The target is a galectin from Nymphalidae.

Target sequence: MDVNSSRENNEVYGTVLNGQASSAWPESHLQNEIMFRLPRPLNANDEIEISGRMIPNPERLFLNLMTGTNVPDYHNIACQVEASFSVQNIFLRCIENGNKYEEVLDQYPADLFPDSEFKFIIKVRVNGSQILDIDIGESYAGSLELKHNLRDITFLSLSNDITKVDELKFRFA

Starting nanobody, numbered sequentially along its chain: QVQLVESGGGLVQVGGSLRLSCVVSGSITDDYSIGWYRQAPGKRREMVADIHFTRKTLYAGSVKGRFTISRDNAKKTSYLQMNNVKPEDTGVYYCRLLYNGIYWGQGTQVTVSS

All structures and binding changes here are computed predictions, not laboratory measurements.

## Round 1: Y99→Q

What happens with Y99→Q in the binder's CDR3?

Result: The variant ranks lower than the starting design, our reference. Tyrosine rests against target N127, whereas the glutamine variant cannot be placed reliably, leaving the cause unclear.

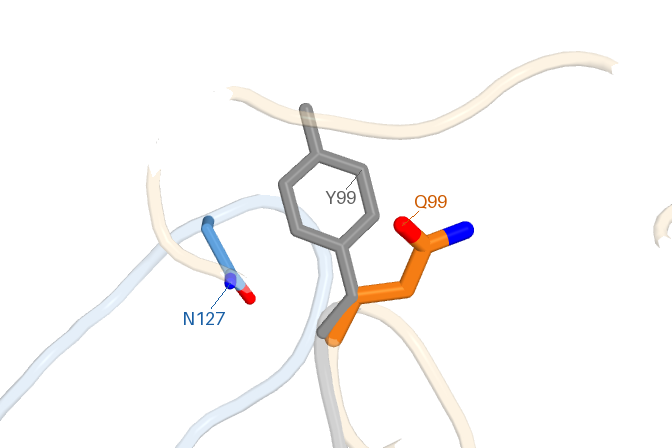
Y99→Q beside target N127, with the old side chain gray, the new one orange and target residues blue. These views use one predicted model apiece and draw its polar contacts as dashes; the description keeps to bonds found in a majority of the models.

## Round 2: G101→N

How does adding a side chain to CDR3 with G101→N fare?

Result: It ranks far lower. Glycine's backbone hydrogen-bonds to target S129. With asparagine the complex is uncertain; perhaps this loop needs glycine's small size or flexibility.

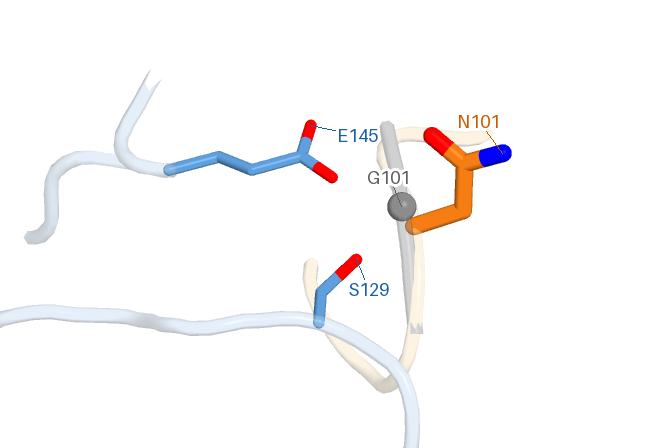
G101→N with target S129 and E145.

## Round 3: H52→M

What does H52→M do in CDR2?

Result: Methionine ranks far lower. Histidine hydrogen-bonds to target D133 and lies against both D133 and Y140. No dependable binding arrangement emerges for the variant, plausibly because methionine's side chain cannot donate that bond.

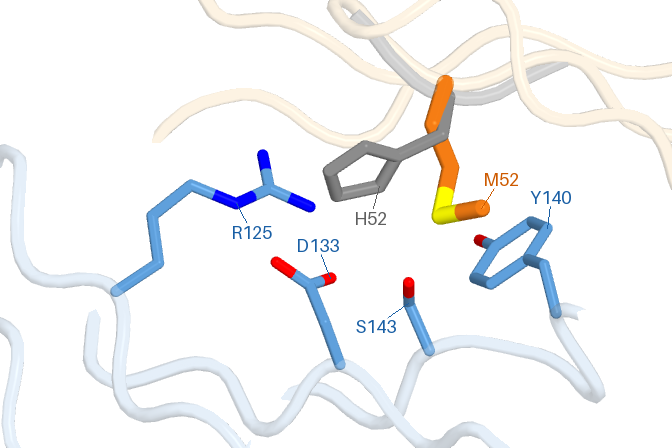
H52→M overlaid on the reference pose, with target R125, D133, Y140 and S143.

## Round 4: Y99→N

Where does Y99→N, a small amide in CDR3, rank?

Result: It ranks about level with the reference, which stays. Asparagine only grazes target N127, but binder N100 gains a backbone hydrogen bond there, and binder D31 settles against target R125 and N127. These gains may offset two losses: binder R44's salt bridge to target E102 and binder M47's contact with target L105.

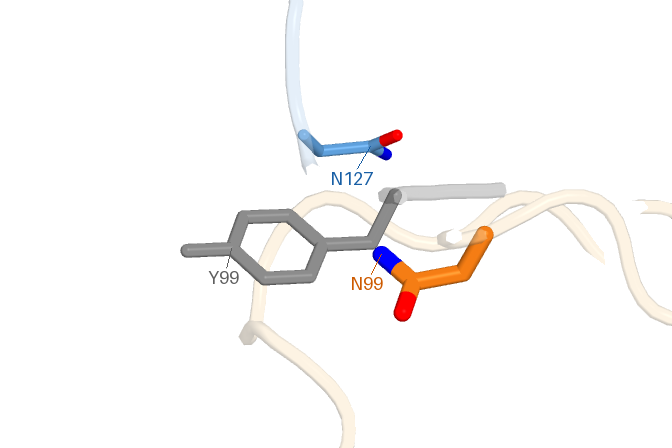
Y99→N with target N127.

## Round 5: R96→L

What follows when R96→L makes a charged CDR3 position hydrophobic?

Result: The design ranks far lower. Arginine forms a salt bridge with target E103, which leucine cannot do. The variant's placement is unreliable, but the charge pair looks like an anchor.

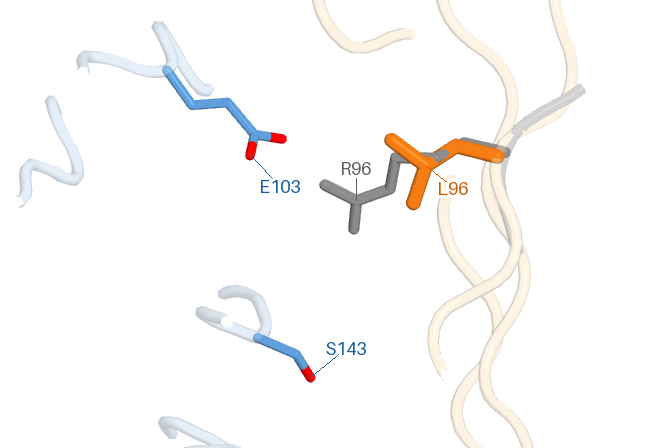
R96→L overlaid on the reference pose, with target E103 and S143.

## Round 6: L58→F

How does CDR2 respond to L58→F?

Result: Phenylalanine ranks far lower. Leucine nestles against target Q107, Y140 and A141. The variant yields no trustworthy complex, possibly because a rigid ring is too bulky there.

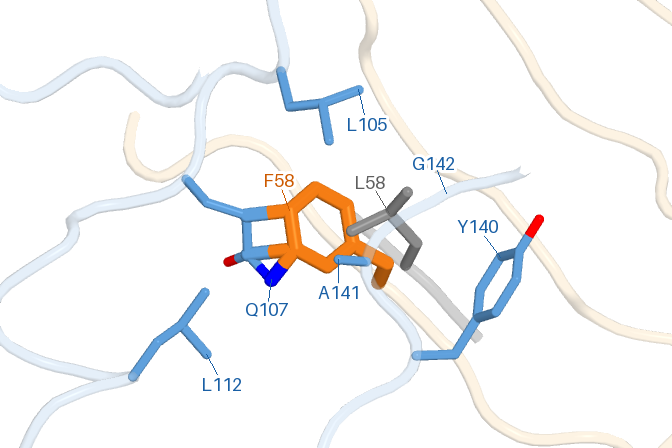
L58→F with target residues including Q107, Y140 and A141.

## Round 7: L58→Y

What about L58→Y, which brings a ring bearing a hydroxyl?

Result: This also ranks far lower. Leucine's contacts with target Q107, Y140 and A141 give way to an uncertain arrangement. Bulk is again a plausible cause.

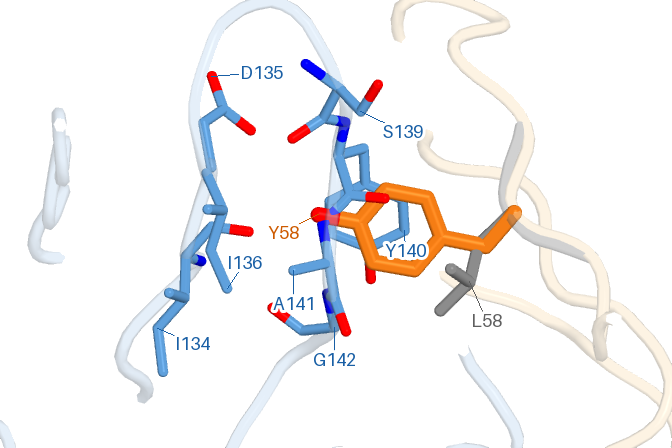
L58→Y overlaid on the reference pose, with target residues including D135, Y140 and A141.

## Round 8: I102→T

What does I102→T do in CDR3?

Result: It ranks far higher and becomes the reference. Isoleucine merely leans on target E145, whereas threonine makes both a side-chain and a backbone hydrogen bond with it. A hydroxyl probably suits this carboxylate better than a hydrocarbon does. Nearby, binder Y99 gains a hydrogen bond to target N127, while binder N100 loses its backbone bond to target S129.

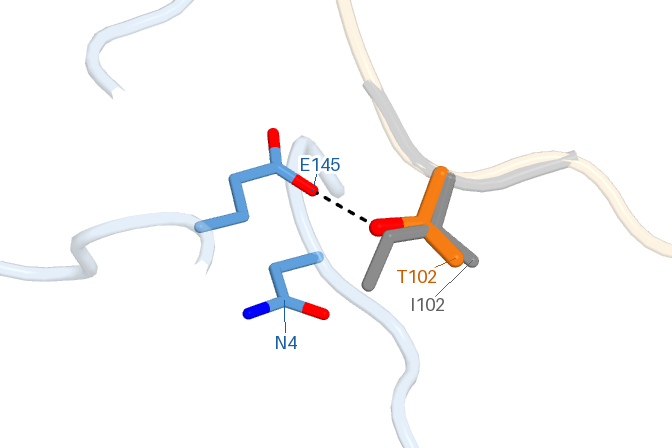
I102→T with target N4 and E145, the old binder overlaid on the new pose.

## Round 9: L58→I

With T102 in place, how does the CDR2 isomer swap L58→I fare?

Result: Isoleucine ranks far lower. It touches target Q107, Y140 and A141 just as leucine does, but binder D50 no longer packs against Y140. Branching nearer the backbone may disturb the fit, though the contacts hardly explain so large a drop.

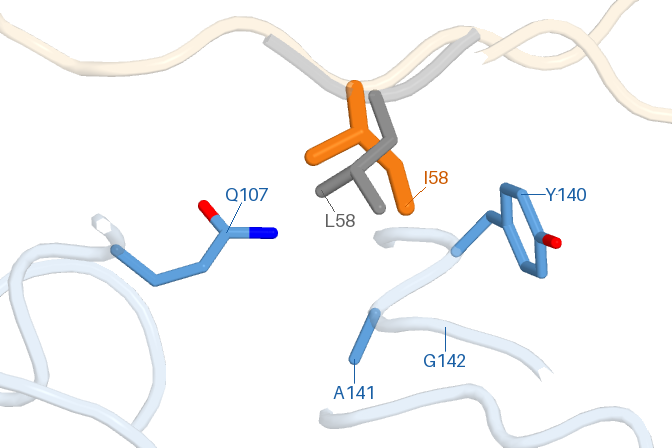
L58→I with target Q107, Y140, A141 and G142.

## Round 10: H52→R

What happens when H52→R puts a long, positive side chain in CDR2?

Result: The variant ranks far lower. Histidine's hydrogen bond to target D133 and its packing on D133 and Y140 have no reliably modelled replacement. Arginine could in principle pair with aspartate, so histidine's compact shape probably matters too.

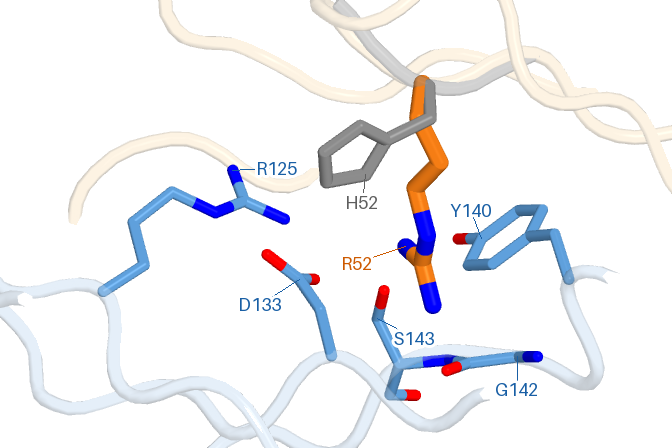
H52→R overlaid on the reference pose, with target residues including R125, D133 and Y140.

## Round 11: L58→E

How does the acidic CDR2 mutation L58→E compare?

Result: It ranks far lower. The variant's position on the target is unresolved. Where leucine meets target Q107, Y140 and A141, a carboxylate may be partly buried without a positive partner.

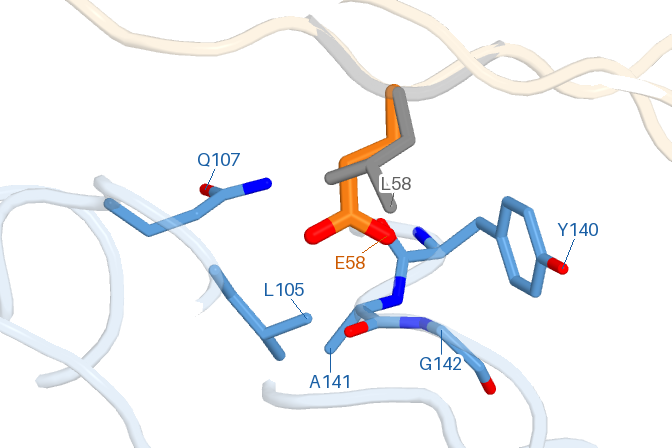
L58→E overlaid on the reference pose, with target residues including Q107, Y140 and A141.

## Round 12: D31→N

What comes of removing a CDR1 charge with D31→N?

Result: The design ranks higher, and N31 joins T102 in the reference. Asparagine keeps the backbone hydrogen bond to target R125 but loses aspartate's bond to target N127. The contacts do not account for the improvement.

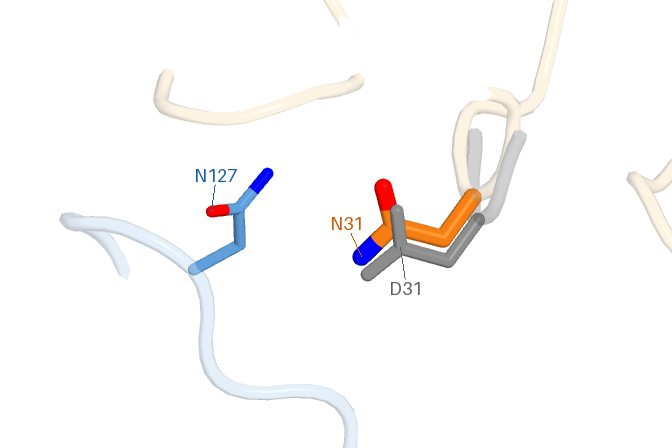
D31→N with target N127.

## Round 13: S33→Q

How does lengthening a polar CDR1 side chain with S33→Q play out?

Result: Glutamine ranks far lower. It trades serine's hydrogen bond to target R125 for bonds to target Y140 and S143, and binder L98 gains contact with target E145. However, backbone bonds from binder N31 to target R125 and binder Y59 to target Q107 disappear, as does binder D50's packing on Y140. The longer side chain seems to unsettle the surrounding interface.

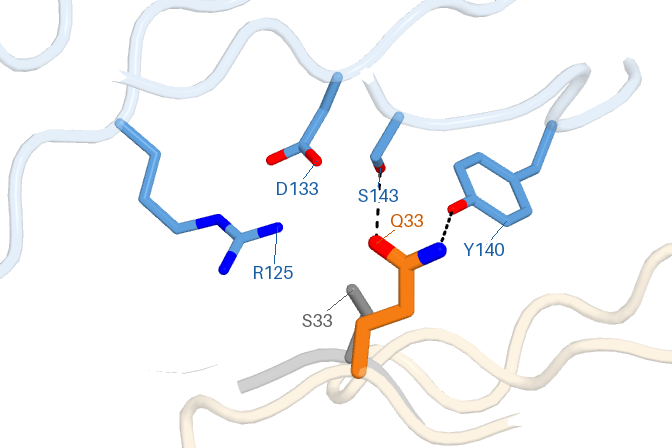
S33→Q with target R125, D133, Y140 and S143.

## Round 14: Y32→F

What does deleting a CDR1 hydroxyl through Y32→F do?

Result: It ranks lower. Both rings only brush target R125, so direct contacts offer no explanation.

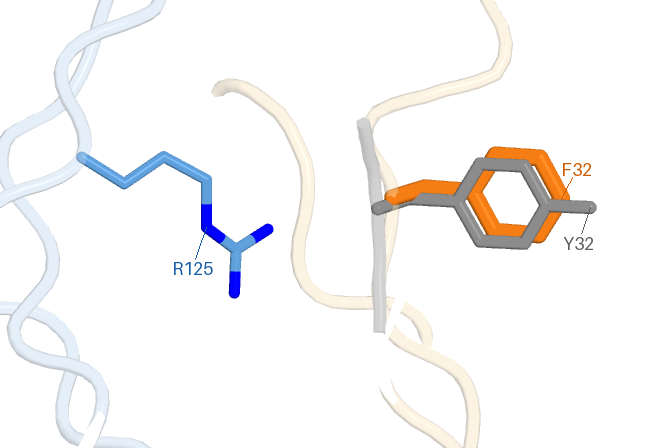
Y32→F with target R125.

## Round 15: L58→A

Where does L58→A, leaving a methyl group at this CDR2 position, rank?

Result: Alanine ranks higher and is carried into the reference. It still touches target Y140 and A141 but no longer Q107. Binder M47 gains a backbone-to-backbone hydrogen bond with target V104, while backbone bonds from binder Y59 to target Q107 and binder S62 to target D106 are lost. The smaller residue may let the framework settle against the target strand carrying V104.

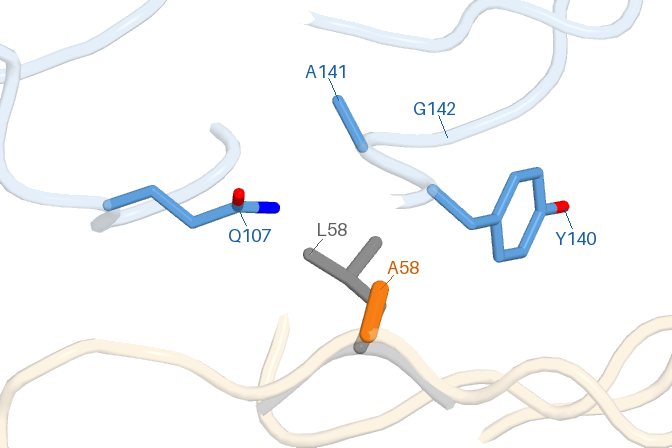
L58→A with target Q107, Y140, A141 and G142.

## Round 16: D50→S

What is the effect of D50→S in CDR2?

Result: The variant ranks far lower. Aspartate hydrogen-bonds to target Y140 and presses against it, whereas serine scarcely reaches it. New packing between binder Y37 and target E103 apparently cannot compensate.

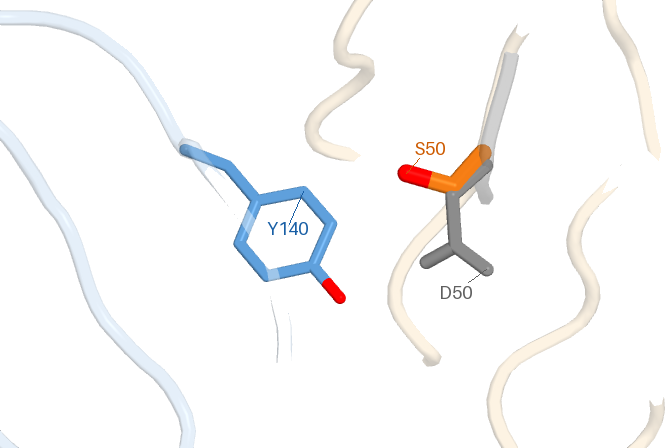
D50→S with target Y140.

## What the predictions favor

The best design carries D31→N/L58→A/I102→T and ranks far higher than the start, with a confidently predicted interface.

Final sequence: QVQLVESGGGLVQVGGSLRLSCVVSGSITDNYSIGWYRQAPGKRREMVADIHFTRKTAYAGSVKGRFTISRDNAKKTSYLQMNNVKPEDTGVYYCRLLYNGTYWGQGTQVTVSS

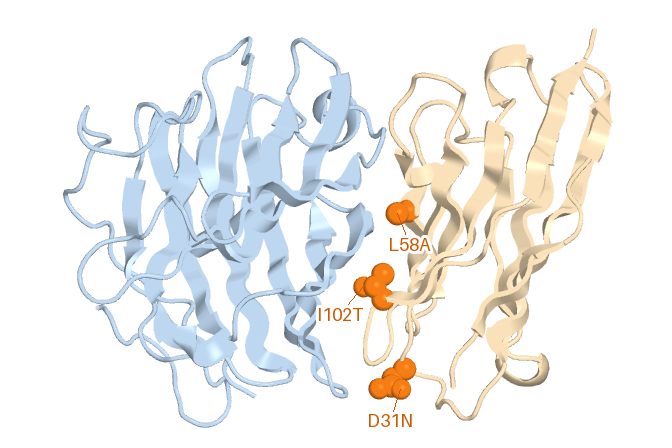
The final complex, with the target pale blue, the binder pale orange and side chains that differ from the start as orange spheres.

The predictions favor charged or polar partners for the target's acidic residues. Binder R96 pairs with target E103, H52 bonds to target D133, and T102, the largest gain, offers a hydroxyl to target E145. Salt bridges from binder R44 to target E102 and binder K56 to target D135 also appear, though no mutation tests them.

Around target Y140 and R125, the favored binder side chains are compact: aspartate at 50, histidine at 52, serine at 33 and alanine at 58. The binder also does best with glycine at 101, beside target S129, and, for unclear reasons, asparagine at 31 and tyrosine at 32. Its position 99 accepts tyrosine or asparagine better than glutamine.

The predictions disfavor aromatic residues, isoleucine or glutamate at binder position 58, longer side chains at 33 and 101, and giving up the polar contacts of binder D50, H52 and R96.